The target is an ATPase from Bacillota.

Target sequence: MQEEITGKIPRLIDEVEKVIFGKRESIRLTIAALLAGGHVLFEDVPGVGKTMMIKTLAKAISGTFSRVQFTPDLLPSDITGVTIFNSQTNQFEFRKGPIFTTILLADEINRTTPRSQAALLEAMSERAVTIDNHTHLLSSHFFVLATQNPIEFEGTYPLPEAQLDRFLFRLSIGYPSFDDELNLMLKPQQEEVEINQVITSEEVEELKNIVAQVYVDKQVAKYGLELITASRNHPEIVLGISPRGSSAFIQGARAYALTQGRTYVTPEDLQNILPATFGHRLRLEGGYYDEQRLNSVMEQLIEEVPVPIRQVRR

Starting minibinder sequence: PISVPDAVAEWRREYPDATKAEVRMIYIAGNRVLFSGDTDEDVIERNSRRAMRRVRRELRRLRR

Co-folded model of the target and the binder:
């Protein structure tokens, strides 16, 4: 392993924490999703600093940032781009949309039509956009952080659970702690935080390759599958974790372990990422969403599946 | 003997009021050695014993 490059992950977390103080584990999971080649769904209240977090992360990885506010009037071409005719050159020119960026903040994706939603979701899956029979590649580290508004059922277009399955993690930053918010209230408003580039695009690719090679013991993989199987057999769960979700769980665990400085996965890594991995992929019996009930069910899965035992004999 | 369940049982004998958080710390410490992919049984045993001593020391410190 190249310990020098993996040692930059804590520095990357530190850099982002400059703008999102006291939220180190949420930042770690966001970076883990990036390194796993996945995307993130955020469920946060407004004003918790997700835009600044994503701008900082983009700069720290030597990439670019774009934000798209999804509205009912948003067209697919507002996301992907449009081909226009230039009458002065008599040539068609493609004008790239905001999706051509390293990191995209996609705000309130459930406020636009399914057609515009599909443009984003297809680009996430293909890492490319096809316009007029020409395929345009997105950034090699294309990463989407999306939000949706669960409070506004009227005028929203809920995404089917199968499309939510395309997000690796469902995360939140949450409100600052009392002490952190007090410190923010007391800070001089003119003080600017300098954000440094931490890793290059080539180093991000190298970290992704290292993630793919993170060791998973057979007993740990079996434990992960037992957690997934429990989700399919739990009496309160109508729709458990899919085989695609199984692959996501292990890849997320590999990335998470690497952010902790390890090149192997433990059973506890799987426990730590389970809420973020399962939370948007489960459908509970009874029809109505209840975050506390969902959290209780996920805790039951962890409690009922025994952690694997390994003994050393001498 | 070195297993995480045995280490948890030993901690519970010393502190019958052991919390879930304390038990979890013992699991984390042990499984970071036992599932590392190392194949040398002597190294694993030595590192497991060291990890168990370290986590017990930390748990006692937190109880003060």

All structures and binding effects described here are predicted by computer; none has been measured.

## Variant 1: positions 35, 36 and 45

Swapping the binder's Phe35 to Ala, Ser36 to Trp and Glu45 to Asp is predicted to weaken binding greatly. In the starting design, Phe35 on helix 2 nestles among target residues Asp217, Gln219, Val220, Pro267, Pro308 and Arg310. Ser36 rests on the target's Tyr264, and Glu45 forms a salt bridge with its Arg314. The variant cannot be placed reliably on the target. Losing the well-packed ring is a plausible cause, but the three swaps cannot be separated. The start remains the running best.

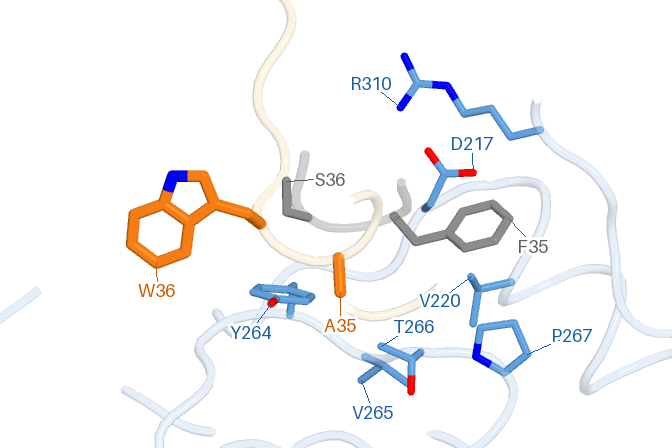
Phe35 to Ala and Ser36 to Trp are overlaid on the earlier pose, with old side chains gray, new ones orange and target residues, including Val220, Tyr264 and Pro267, blue. Each close-up shows one of several predicted models, with close polar atoms joined by dashes; the text goes by what most predictions agree on, which may be fewer bonds.

## Variant 2: position 38

Asp38 to Glu is predicted to strengthen binding. This binder loop residue keeps its negative charge and gains a methylene group. Both versions only graze target Arg310, so the contacts do not explain the gain. Glu38 joins the running best.

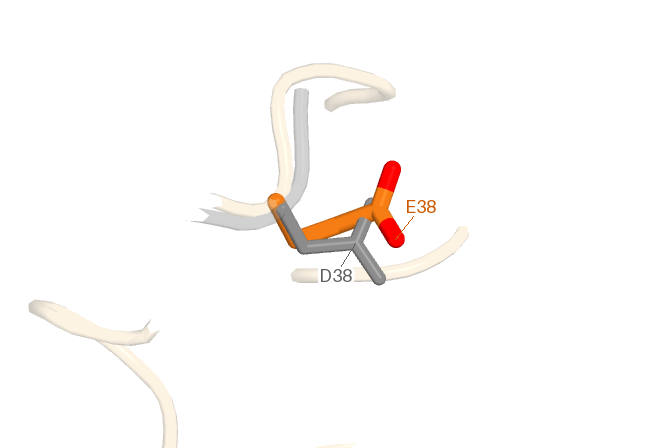
Asp38 to Glu is shown, with no target residue near enough to draw.

## Variant 3: position 24

With Arg24 to Lys, predicted binding weakens sharply. From helix 2, the arginine hydrogen-bonds to target Gln271 and Asn272, whereas the lysine merely brushes Asn272. Since both are positive, the site seems to depend on arginine's reach and its broad, hydrogen-donating guanidinium group. Arg24 stays.

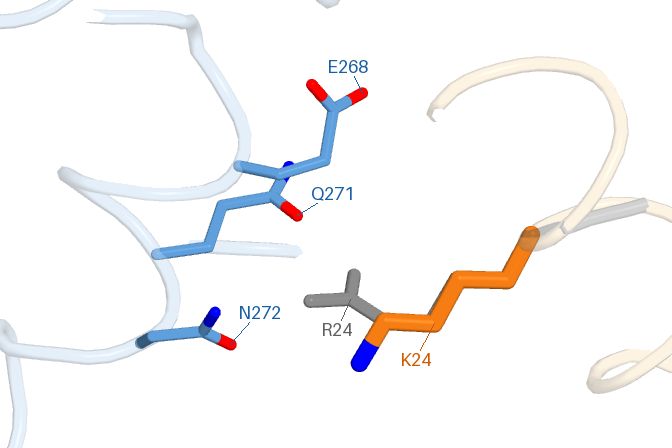
Arg24 to Lys appears beside target Glu268, Gln271 and Asn272.

## Variant 4: position 31

Changing Asn31 to Arg is predicted to weaken binding severely. This helix 2 asparagine lies against target Pro267 and Glu268 and hydrogen-bonds to the latter. An arginine might look like a natural partner for glutamate, yet no dependable bound arrangement emerges. It is probably too long for this close fit, and Asn31 is kept.

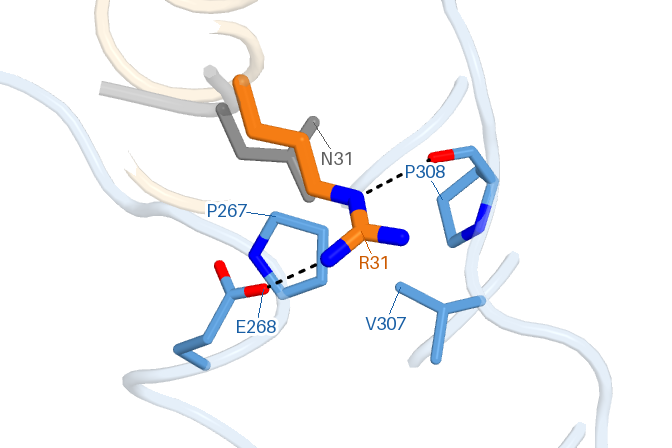
Asn31 to Arg is drawn with target Pro267, Glu268, Val307 and Pro308.

## Variant 5: position 34

For Leu34 to Gln, a large weakening of binding is predicted. Near the end of helix 2, Leu34 hydrogen-bonds through its backbone to target Arg310. Glutamine has the same backbone, so that bond alone does not explain why the variant's placement becomes uncertain. Perhaps the nonpolar side chain helps hold this turn in position. The running best retains Leu34.

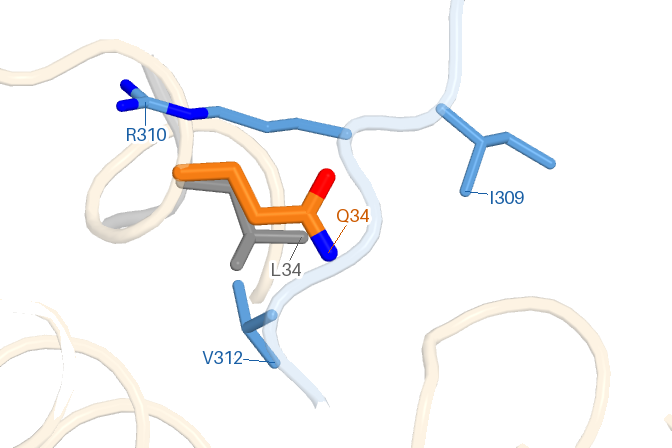
Leu34 to Gln is shown near target Ile309, Arg310 and Val312.

## Variant 6: positions 1, 32 and 34

Together, Pro1 to Gln, Arg32 to Tyr and Leu34 to Phe are predicted to weaken binding greatly. Pro1 hardly meets target Val312, but Arg32 on helix 2 lies against target Arg262, despite their like charges, and makes a backbone hydrogen bond to target Tyr264. New rings at 32 and 34 could crowd the interface, though without a trustworthy model of the complex no single swap can be blamed. None is carried forward.

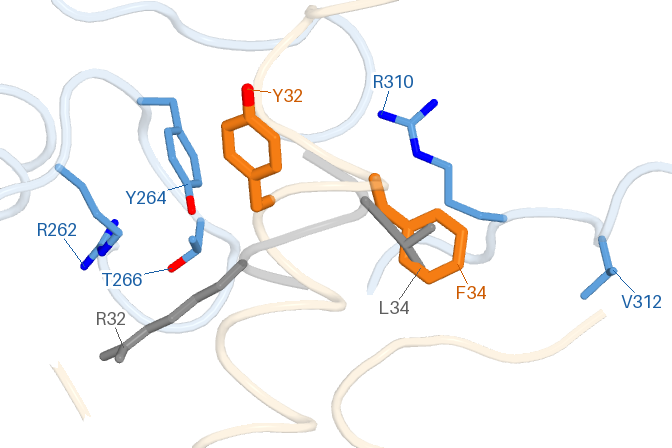
Arg32 to Tyr and Leu34 to Phe appear with target residues including Arg262, Tyr264 and Arg310.

## Variant 7: positions 5, 24 and 36

This variant combines Pro5 to Glu, Arg24 to Gln and Ser36 to Gly, and its predicted binding is far weaker. Each original residue meets the target: Pro5 on helix 1 at Ile309, Arg24 at Gln271 and Asn272, and Ser36 at Tyr264. The new contacts cannot be read with confidence. Variant 3 suggests that losing Arg24 could be enough, although the other swaps may contribute. The running best stands.

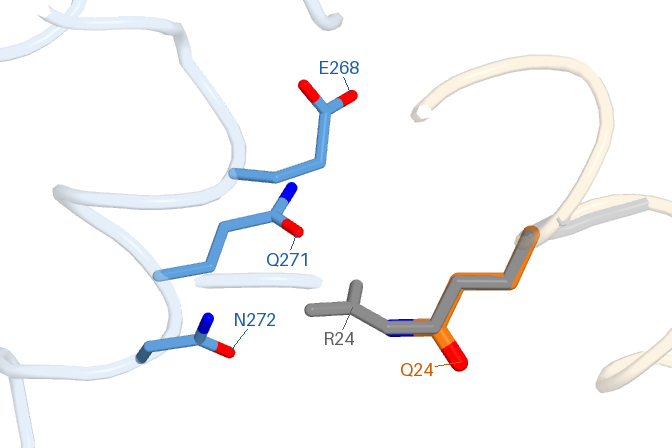
Arg24 to Gln is overlaid on the earlier pose beside target Glu268, Gln271 and Asn272.

## Variant 8: positions 3, 12 and 32

Ser3 to Thr, Arg12 to Lys and Arg32 to Glu are jointly predicted to weaken binding sharply. Ser3 only skims target residues 309 to 311, and Arg12 has no lasting target contact. On paper, Glu32 would turn repulsion from target Arg262 into attraction, but the binder finds no well-defined position. Complementary charge appears insufficient, at least in this combination, and all three swaps are dropped.

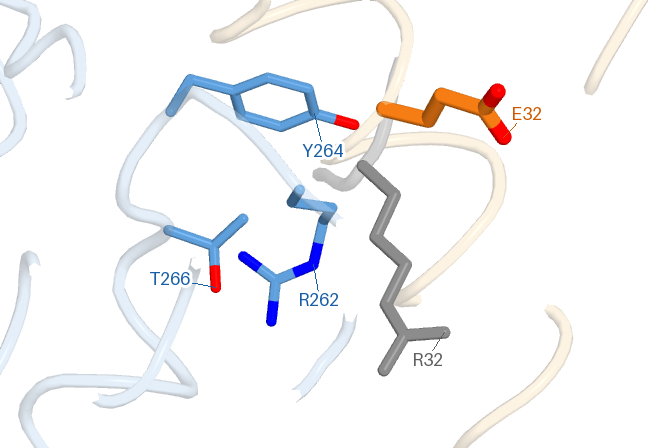
Arg32 to Glu is drawn with target Arg262, Tyr264 and Thr266.

## Variant 9: position 2

Swapping Ile2 to Lys is predicted to strengthen binding. In the binder's N-terminal loop, isoleucine makes only glancing contact with target Arg310, Gln311 and Val312. With lysine, the backbone hydrogen-bonds to the backbone of Val312. Elsewhere, binder Glu41 gains a salt bridge to target Arg310, while binder Ile44 loses its packing against Val312. The benefit may therefore come from a local rearrangement more than from lysine's charge. Lys2 is carried forward.

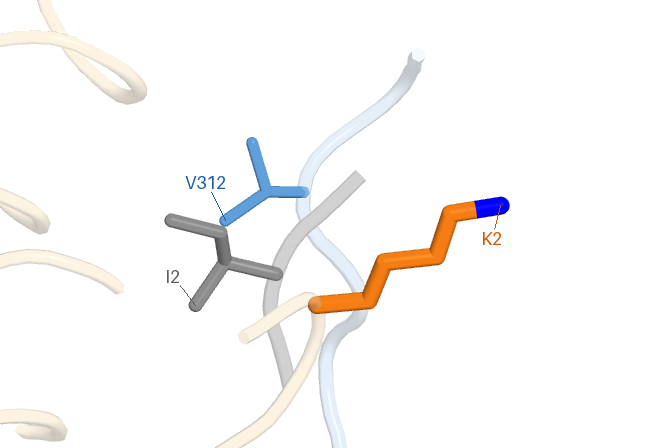
Ile2 to Lys is shown next to target Val312.

## Variant 10: position 32

On its own, Arg32 to Ser is predicted to weaken binding greatly. Serine removes the like-charge pairing with target Arg262 and could in principle keep the backbone bond to target Tyr264, yet the modelled complex becomes unreliable. This suggests that the long side chain's packing is worth more than its repulsion costs. Arg32 remains.

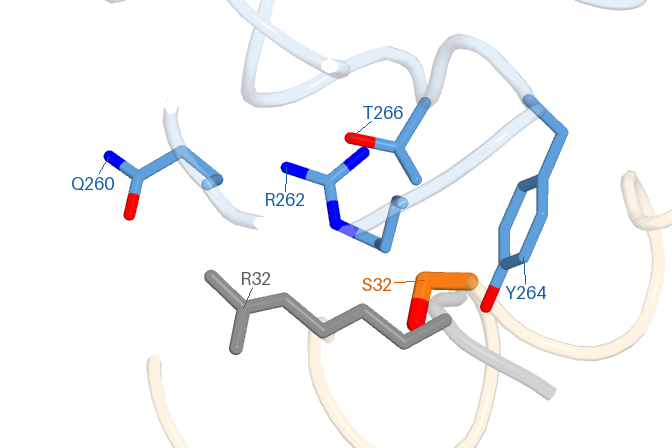
Arg32 to Ser appears among target Gln260, Arg262, Tyr264 and Thr266.

## Variant 11: positions 27, 32 and 38

When Tyr27 to Phe, Arg32 to Ala and Glu38 to Asp are combined, predicted binding weakens severely. The first removes the hydroxyl from a helix 2 ring that rests on target Val307, the second trims the side chain lying against target Arg262, and the third undoes variant 2. No clear binding arrangement results. Earlier variants cast suspicion on the latter two swaps, so little can be concluded about the hydroxyl. The running best is unchanged.

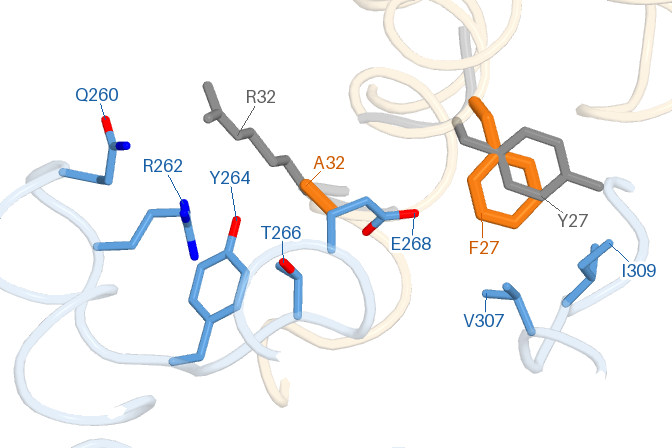
Arg32 to Ala and Tyr27 to Phe are shown with target residues including Arg262, Tyr264 and Val307.

## Variant 12: positions 28, 42 and 48

Together, Ile28 to Val, Asp42 to Asn and Ser48 to Phe are predicted to strengthen binding greatly. On helix 2, the smaller Val28 preserves the packing against target Glu268. On helix 3, residue 42 has no persistent target contact in either form, while Phe48 settles against target Val312, which serine scarcely reached. That added hydrophobic contact is an appealing explanation, but no variant isolates it. All three swaps enter the running best.

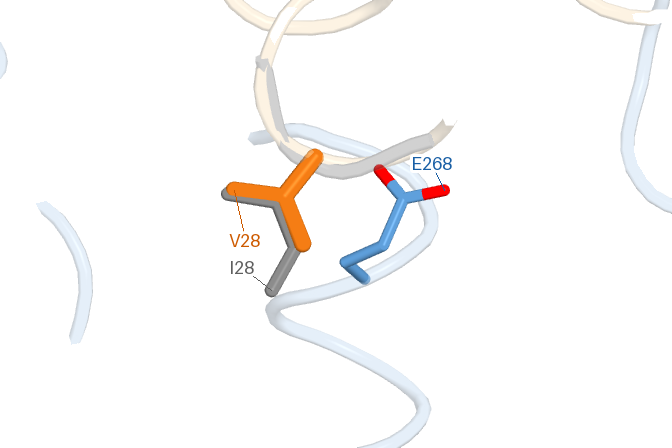
Ile28 to Val is drawn beside target Glu268.

## Variant 13: positions 28, 36 and 49

Val28 to Arg, Ser36 to Gly and Arg49 to Asn are predicted to weaken binding sharply as a set. Residue 28 leaves target Glu268 and just grazes target Tyr264. Gly36 trades serine's packing on that tyrosine for faint contact with it and target Tyr215. On helix 3, Asn49 loses arginine's hydrogen bond to the backbone of target Arg314.

The effects spread: binder Arg24 loses its hydrogen bonds and Tyr27 its packing, while Asn31 and Arg32 gain packing on target Thr266 and Tyr264, respectively. Such a pattern suggests that helix 2 shifts. These swaps are discarded.

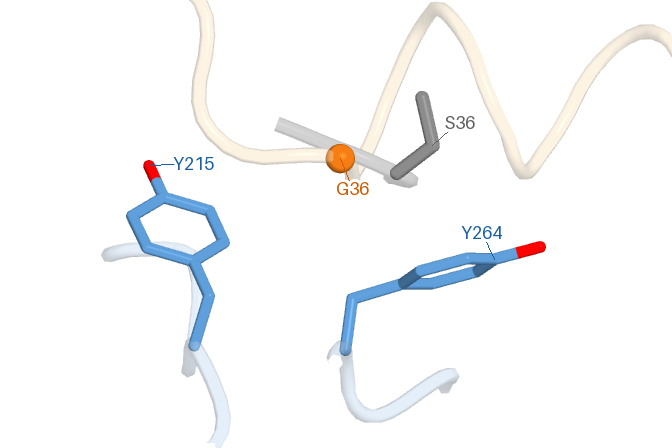
Ser36 to Gly appears with target Tyr215 and Tyr264.

## Variant 14: position 32

Arg32 to Phe is predicted to weaken binding. The ring packs against target Arg262 and Thr266, and the backbone bond to target Tyr264 survives. The loss is milder than with serine, consistent with bulk being useful here, but the contacts do not reveal why arginine is preferred. Arg32 is kept.

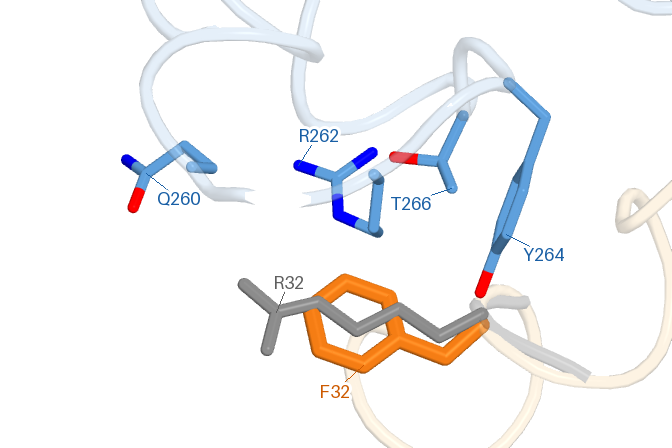
Arg32 to Phe is shown with target Gln260, Arg262, Tyr264 and Thr266.

## The overall best

Variant 12 is the overall best, with far stronger predicted binding than the start and a confidently modelled interface. It carries Ile2 to Lys, Ile28 to Val, Asp38 to Glu, Asp42 to Asn and Ser48 to Phe.

Final sequence: PKSVPDAVAEWRREYPDATKAEVRMIYVAGNRVLFSGETDENVIERNFRRAMRRVRRELRRLRR

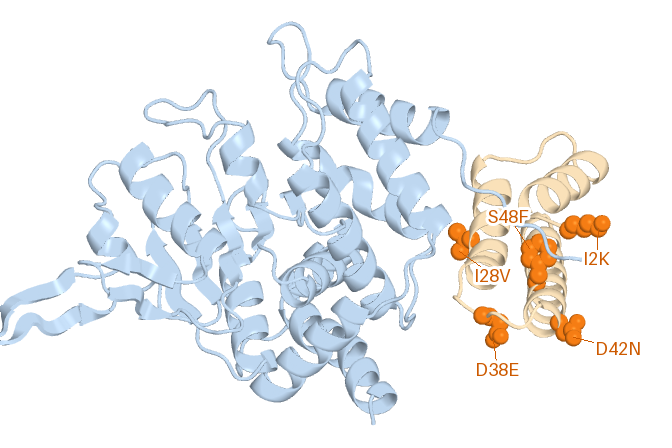
The whole complex shows the target in pale blue and the binder in pale orange, with side chains that differ from the start as orange spheres.

## What this target wants

The predictions favor an interface built on binder helix 2. Single swaps support Arg24 for hydrogen bonds to target Gln271 and Asn272, compact Asn31 against target Pro267 and Glu268, long Arg32 along target Arg262, and nonpolar Leu34. Contacts and combined swaps also point, less directly, to aromatic rings at 27 and 35, a modest hydrophobic residue at 28 and serine at 36.

Around the target's C-terminal loop, the predictions favor binder Lys2 and Glu38. In the best model, binder Glu41 pairs with target Arg310, Glu45 and Arg49 hydrogen-bond to the loop's backbone, and Phe48 covers target Val312, though their separate contributions are untested.

The swaps to avoid are those that shorten 24 or 32, put a long side chain at 31 or make 34 polar, and probably those that remove the ring at 35. Charge alone is a poor guide here: conserving it at 24, complementing the target's at 31 and removing a repulsion at 32 are all predicted to weaken binding.